The target is a bacterial pyridoxamine 5'-phosphate oxidase N-terminal domain-containing protein.

Target sequence: MTDESWRGKVGALDDEAIEAFLEEPQIARLACLDLEGWPYAVPMWHEWREGAFWLVARQKSAWARFLQNDERCALTIDESGAQRKVTGQFRAVIVEEPNVGGAWVPVAERMSVRYLGENGVKYLEPTLDKPRWLIRLDPVKMQTWQGNDWAGRYK

Starting minibinder sequence: NEDETESEEIAEAIKDLKAWLKELEKELKNPGLSPETRKETKRKISGLRVLIQELQEMLDFNSDDQQQ

Folding the sequences together gives this model.
Amino acid sequence: MTDESWRGKVGALDDEAIEAFLEEPQIARLACLDLEGWPYAVPMWHEWREGAFWLVARQKSAWARFLQNDERCALTIDESGAQRKVTGQFRAVIVEEPNVGGAWVPVAERMSVRYLGENGVKYLEPTLDKPRWLIRLDPVKMQTWQGNDWAGRYK
Amino acid sequence: NEDETESEEIAEAIKDLKAWLKELEKELKNPGLSPETRKETKRKISGLRVLIQELQEMLDFNSDDQQQ
Repeated sequence: MTDESWRGKVGALDDEAIEAFLEEPQIARLACLDLEGWPYAVPMWHEWREGAFWLVARQKSAWARFLQNDERCALTIDESGAQRKVTGQFRAVIVEEPNVGGAWVPVAERMSVRYLGENGVKYLEPTLDKPRWLIRLDPVKMQTWQGNDWAGRYK
Repeated sequence: NEDETESEEIAEAIKDLKAWLKELEKELKNPGLSPETRKETKRKISGLRVLIQELQEMLDFNSDDQQQ
């Protein structure tokens, strides 16, 4: 049941609005290909920075291994109520294979605070000795959308 | 054994995070929360649930033959 809001195409987000939306701690949903080529979908934290999505995974993460095997993926981020959405297709780049103390550390620190608030670092700090992947998703295509309140459009 | 130890560490982390989740859910029931604090608390709950789910899935996928 979407009318002009679902067509939400009253305006695509401009560059500044895209950046602002992607800085909010919304949950991203990744779609990738498992080792047999089936779609695999998983919610995750993300960081949008320097025109790419940055992801951190524990060493034994299934989706990190899937992205290593096939770089093609999609990612979507939406919000309830305001109907902003970003969706796209990406190629995954393994920036660092699992390691301790690498470039993933500051990314994980920022994400912990961003998603969980100041207490998030409390959970992260005792786990810093566990190896993580650092993965960057480079856009192939991105689409953005902002719906408006249905009632406001008819006035 | 190493796998069992790591699985035990992940399970203990999940236990701690679920306790934190329960605290946040209790805070959300306070009718005196400002709209801004309520929104922020819901956001943290959502982020925390994703982290817990990721760790739970790691327990499920730690076996070498879990994948199809």

All structures here are predicted, and every verdict on binding is computed from their interfaces rather than measured.

The first design edits the starting binder with L48F and Q68N. Leu48, in its second helix, rests against target Leu116, while Gln68, at the tail, has no lasting contact. The result is expected to be a much weaker binder, and the model cannot place it reliably. The phenyl ring may be too bulky beside target Leu116, though the tail edit is not tested separately.

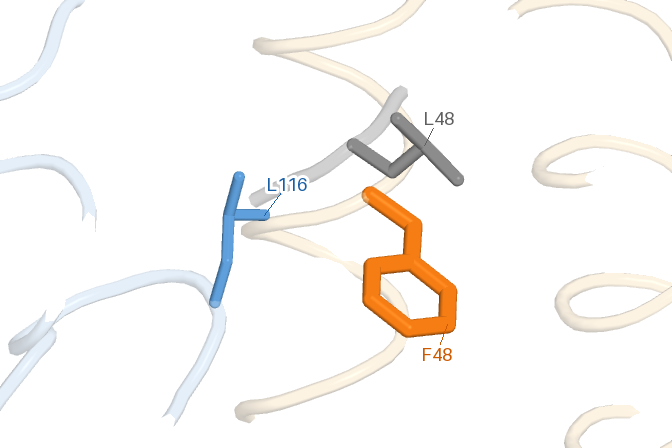
L48F beside target Leu116, with the old side chain gray, the new one orange and target residues blue, as in all close-ups. Here and below, any dashes link polar atoms that lie close in one sampled model; the text goes by what most predictions agree on, which may be fewer bonds.

Again from the start, the next design combines E9Y, E54R and E57D. Glu9, in the first helix, forms a salt bridge with target Lys130; in the second helix, Glu54 grazes target Val56 and Trp63, and Glu57 grazes target Tyr40 and Val42. It comes out far behind in the prediction, with no dependable placement. Removing two acids and adding an arginine probably suits this basic stretch of the target poorly.

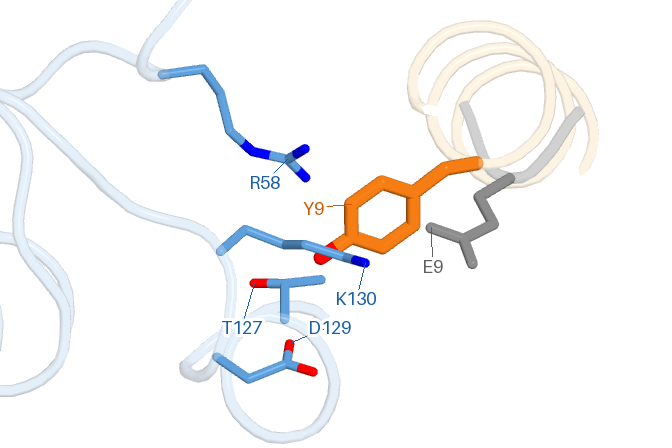
E9Y, laid onto the earlier pose, with target Arg58, Thr127, Asp129 and Lys130.

D3E and E54D change the lengths of two binder acids: Asp3, which pairs with target Lys60, and the lightly engaged Glu54. By the model, binding is about as likely as before, so the start remains the best design so far. The binder shifts and Asp54 pairs with target Arg58, but the salt bridges from binder positions 3 and 9 disappear. Gain and loss may cancel.

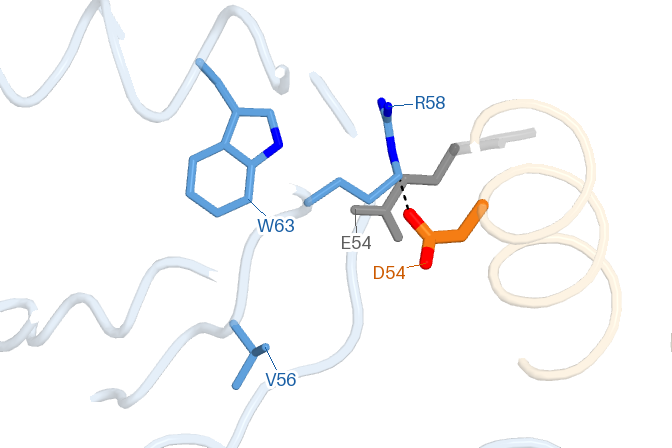
E54D with target Val56, Arg58 and Trp63.

R43Y and E57F put aromatic rings on the second helix, where Arg43 lies against target Pro25 and Glu57 is at the fringe of the interface. Predicted stability is essentially unchanged, and neither edit is kept. Tyr43 retains the proline contact and hydrogen-bonds to target Glu24 and Gln26, while Phe57 only brushes target Tyr40. The extra hydrogen bonds bring no evident net benefit.

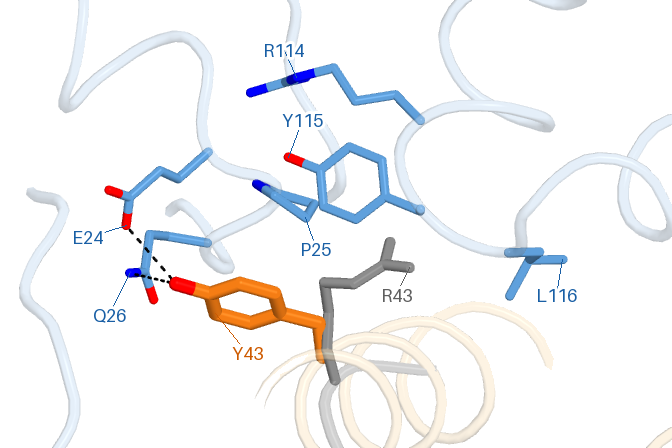
R43Y with target Glu24, Pro25, Gln26, Arg114, Tyr115 and Leu116.

Three isoleucines come next: E6I, L17I and L55I. Binder Glu6 just reaches target Lys60, and Leu17 and Leu55 both lean on target Tyr123. The set is predicted to destabilize the complex severely. Ile17 holds the tyrosine, Ile55 lets go, and Ile6 meets target Lys130 in a shifted pose lacking the salt bridges of binder Asp3 and Glu9. Lost charge and the different shape of β-branched side chains could both contribute.

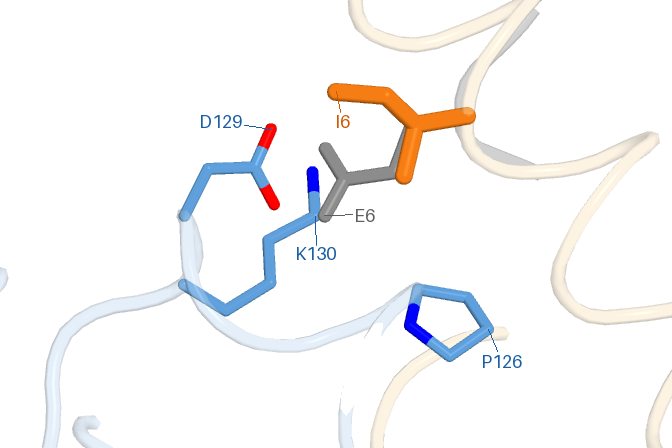
E6I with target Pro126, Asp129 and Lys130, the old binder laid onto the new pose.

I10F and R43H replace Ile10, a first-helix residue without a stable target contact, and Arg43, next to target Pro25. This design comes out ahead of the start in the prediction and becomes the best design so far, carrying both edits forward. His43 keeps the proline contact and Phe10 skims target Arg58. Binder Ser46 now meets target Ile27, and binder Glu54 settles against target Arg58. Slightly closer seating may explain the gain, which cannot be assigned to either edit alone.

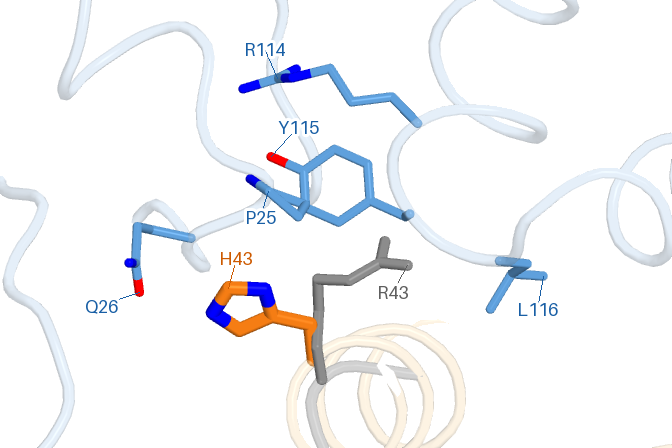
R43H with target Pro25, Gln26, Arg114, Tyr115 and Leu116.

On this new background come E6K, L17P and E54K. Binder Glu6 sits loosely near target Lys60 and Lys130, Leu17 contacts target Tyr123, and Glu54 contacts target Arg58. Binding is far less likely, by the model. The binder docks differently, neither new lysine engages the target, and Pro17 hardly reaches the tyrosine. Like charges probably repel, and proline, lacking a backbone NH, may disrupt the first helix.

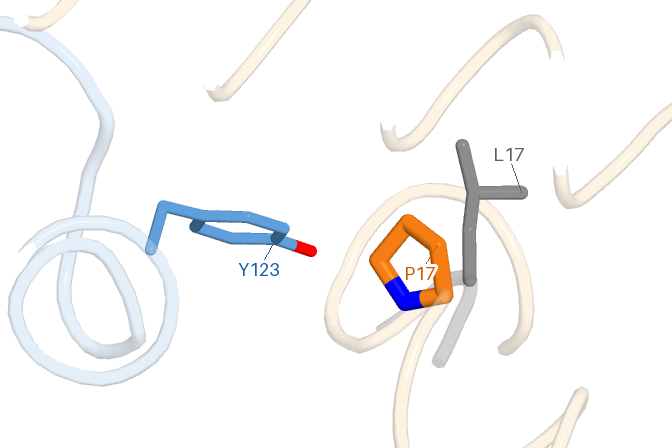
L17P with target Tyr123, the old binder laid onto the new pose.

The following design makes W20L and M58F. Trp20, in the first helix, covers target Leu116, Asn119 and Tyr123; Met58, in the second, lies along target Arg58, Lys60 and Ser61. A much weaker binder is expected. The pose moves, Leu20 keeps only the tyrosine, and Phe58 meets target Lys130 instead. Leucine likely cannot cover what the broad indole does, and a rigid ring may fit less well than flexible methionine.

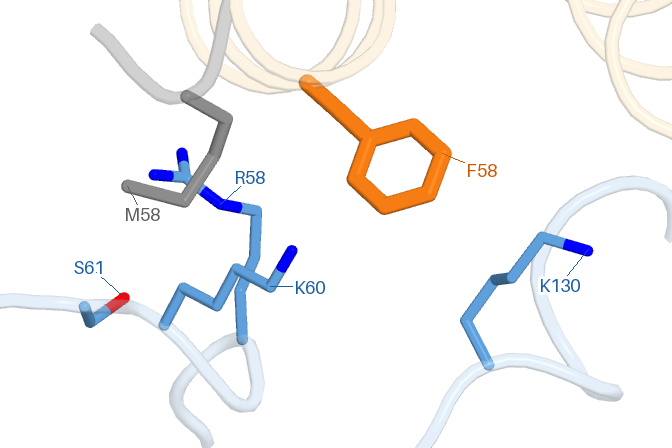
M58F with target Arg58, Lys60, Ser61 and Lys130.

A13E, G47A and L51A involve both helices. Ala13 makes no regular target contact, Gly47 hydrogen-bonds through its backbone to target Trp45, and Leu51 presses against that same tryptophan. Together the edits are predicted to stabilize the complex, and all three join I10F and R43H in the best design so far.

Glu13 forms a salt bridge with target Arg58 and touches target Thr127. Ala47 keeps the backbone hydrogen bond and adds packing against target Trp45 and Tyr115, while Ala51 largely withdraws from the tryptophan. Plausibly, the acid complements the basic patch, and the methyl at 47 fills a small gap while favoring helix more than glycine does. Their separate contributions are unknown.

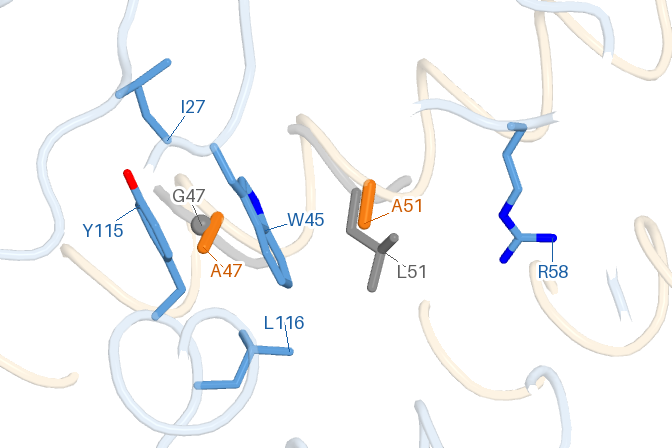
G47A and L51A with target Ile27, Trp45, Arg58, Tyr115 and Leu116.

Building on that design, D16A and L55Q alter two marginal contacts, binder Asp16 near target Tyr123 and binder Leu55 near target Arg58. The pair comes out behind in the prediction. Ala16 nestles against the tyrosine and Gln55 hydrogen-bonds to the arginine, though binder Glu9 loses its packing against target Lys130. These contacts do not readily explain the decline.

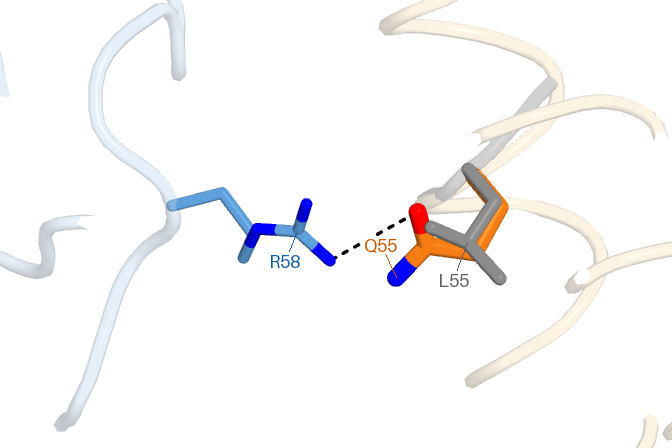
L55Q with target Arg58.

D16L, A51F and E57F enlarge binder residues that only skim target Tyr123, Trp45 and Tyr40, respectively. The model rates this design less likely to bind than the best design so far. Leu16 and Phe57 remain peripheral. Phe51 contacts target Trp45, but binder Val50 loses that tryptophan and binder Gln53 loses target Pro43, suggesting that the ring nudges the second helix out of its seat.

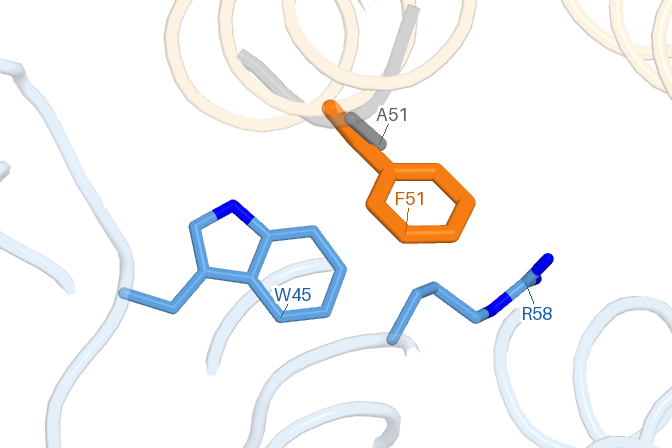
A51F with target Trp45 and Arg58.

F10W and V50M lengthen two hydrophobic side chains. Binder Phe10 is in light contact with target Arg58, and Val50 sits among target Ile27, Pro43, Met44 and Trp45. The expected result is a far weaker binder. Met50 keeps the same neighbors and Trp10 reaches target Lys60, but binder Glu9, Gln53 and Phe61 all lose packing. The added bulk at either position may hold the helices away from the surface.

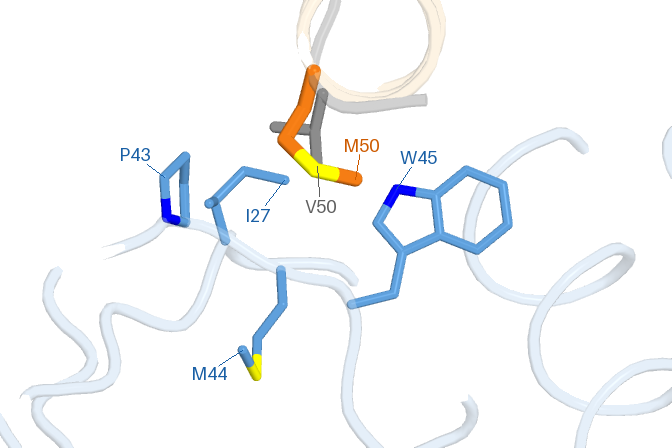
V50M with target Ile27, Pro43, Met44 and Trp45.

Another design pairs D16V, at the edge of target Tyr123, with V50R, in the hydrophobic site around target Ile27 and Trp45. It falls far behind in the prediction, and no trustworthy binding arrangement emerges. A long, charged arginine in a site that accommodates valine is the likelier cause, although valine at 16 is also a poor helix former.

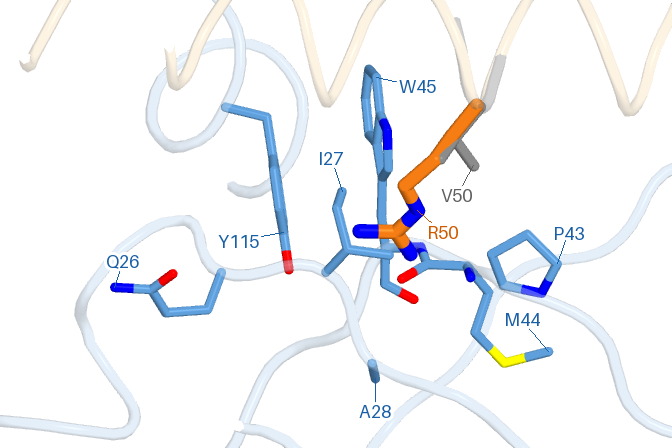
V50R, laid onto the earlier pose, with target Gln26, Ile27, Ala28, Pro43, Met44, Trp45 and Tyr115.

E13Y and W20L both lie in the first helix. Glu13 pairs with target Arg58 and touches Thr127, while Trp20 spans target Leu116, Asn119, Gly120 and Tyr123. The edits are predicted to destabilize the complex greatly. Tyr13 moves to target Pro126, Leu20 scarcely reaches target Tyr123, and binder Asp3 and Glu6 lose target Lys60 as the pose shifts. The helix seems to have lost both a charged and a hydrophobic anchor.

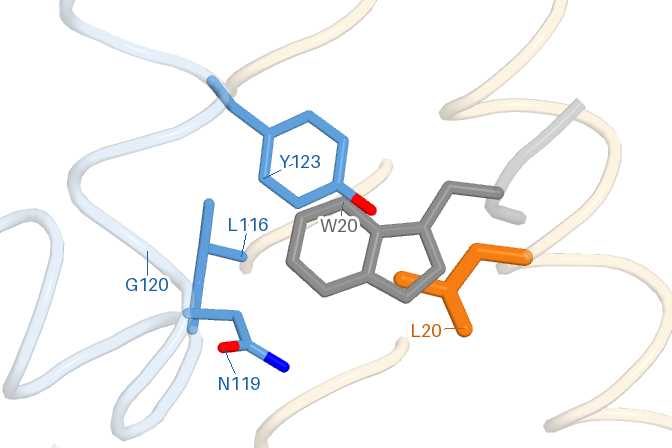
W20L with target Leu116, Asn119, Gly120 and Tyr123.

Next, E9L replaces the binder's salt-bridge partner for target Lys130, and L55F replaces a leucine grazing target Arg58. By the model, this design is much less likely to bind. Leu9 and Phe55 land on target Pro126 and Thr127, respectively, in a displaced pose where binder Asp3, Glu6 and Glu13 also lose their salt bridges. Hydrophobic contact apparently cannot substitute for the charge pairing that positions the first helix.

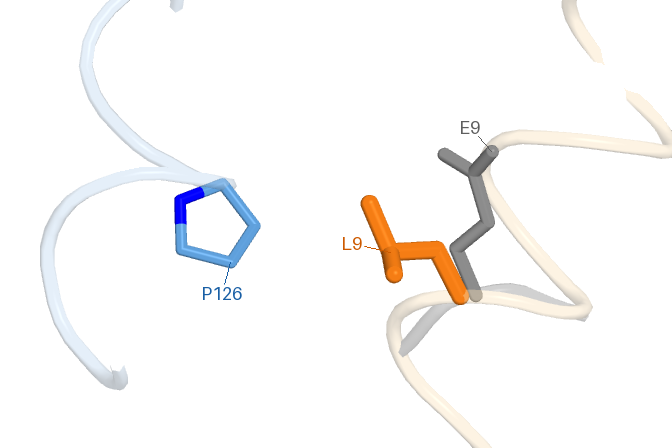
E9L with target Pro126, the old binder laid onto the new pose.

E9W, W20H and N62Y change binder Glu9, paired with target Lys130; Trp20, spread over the target helices at Leu116 and Tyr123; and Asn62, hydrogen-bonded to target Lys60. A large loss of stability is predicted. Trp9 lies on target Pro126 and Thr127, His20 makes no lasting contact, and Tyr62 trades the hydrogen bond for packing. Histidine is probably too small and polar to replace tryptophan, and the acid at 9 is again missing.

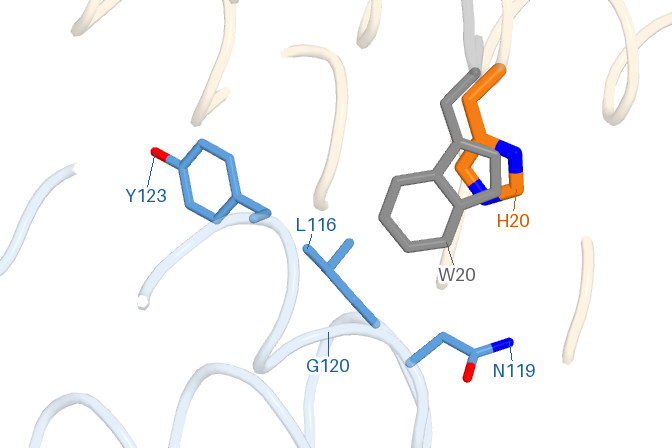
W20H with target Leu116, Asn119, Gly120 and Tyr123.

E54Q, E57K and F61P fall along the second helix, where Glu54 contacts target Arg58, Glu57 brushes target Tyr40, and Phe61 rests on target Lys60. The prediction puts this design far behind and leaves its docking uncertain. Less negative charge near the target's basic residues and a proline within the helix are both plausible causes.

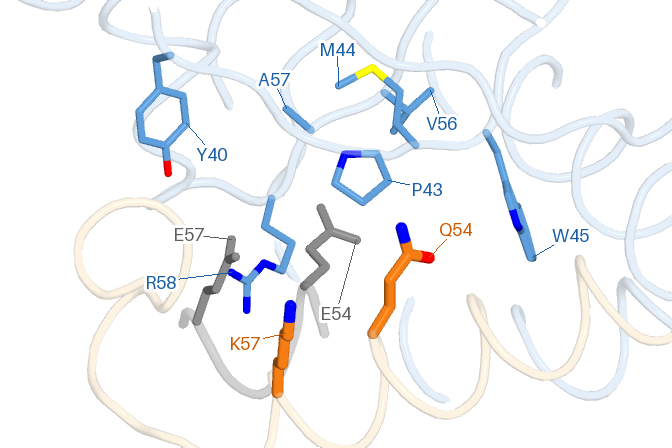
E54Q and E57K with target Tyr40, Pro43, Met44, Trp45, Val56, Ala57 and Arg58.

K44N and Q53L edit the same helix, at Lys44 against target Leu116 and Gln53 against target Pro43. This design is expected to be a weaker binder and is not kept. Both new residues retain those partners, and binder Glu57 gains a hydrogen bond to target Tyr40, but binder Glu9 and Phe61 stop packing against target Lys130 and Lys60, respectively. The contacts offer no clear explanation, though asparagine favors helix less than lysine does.

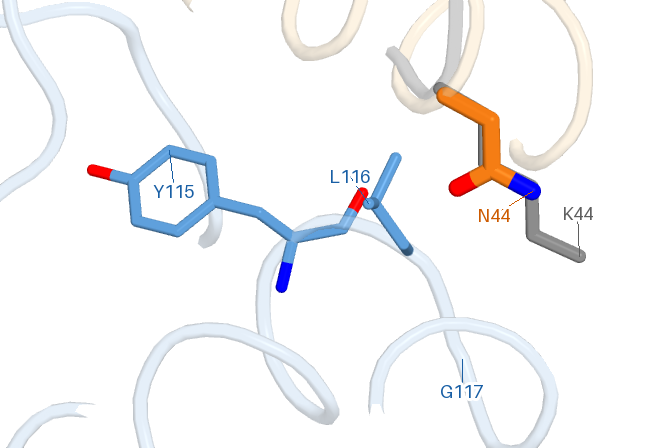
K44N with target Tyr115, Leu116 and Gly117.

The best design overall carries I10F, A13E, R43H, G47A and L51A. It comes out ahead of the start in the prediction, with a confidently modelled interface.

Final sequence: NEDETESEEFAEEIKDLKAWLKELEKELKNPGLSPETRKETKHKISALRVAIQELQEMLDFNSDDQQQ

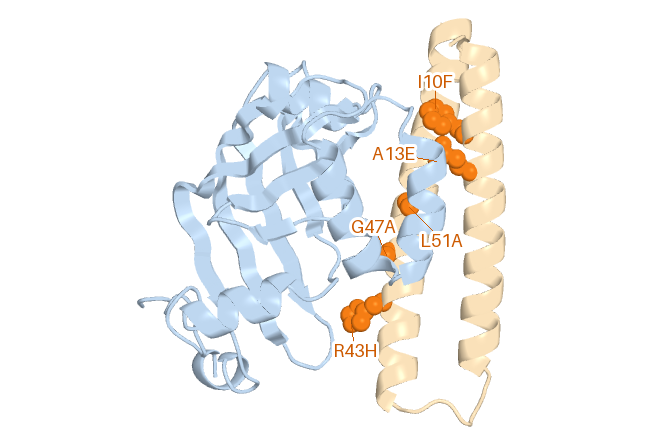
The final complex, with the target pale blue, the binder pale orange and side chains that differ from the start as orange spheres.

The predictions favor a binder that meets the target's basic patch with acids: Asp3 and Glu6 at target Lys60, Glu9 at target Lys130, and Glu13 and Glu54 at target Arg58. Binder Met58, Phe61 and Asn62 add packing and a hydrogen bond around target Lys60.

The hydrophobic contacts appear to depend on size. The predictions favor a broad tryptophan at binder position 20, with leucines at 17 and 48, against target Leu116 and Tyr123. Around target Trp45 they favor compact residues: alanine at binder positions 47 and 51 and valine at 50. Binder position 43, beside target Pro25, seems more tolerant, appearing as arginine, tyrosine or histidine without a predicted penalty.

Since the edits come in groups, the warnings are inferences too. The predictions argue against removing or reversing the binder's charge at 6, 9, 13 and 54, shrinking Trp20, putting bulkier residues at 48 or 50 or a ring at 51, and placing proline in either helix.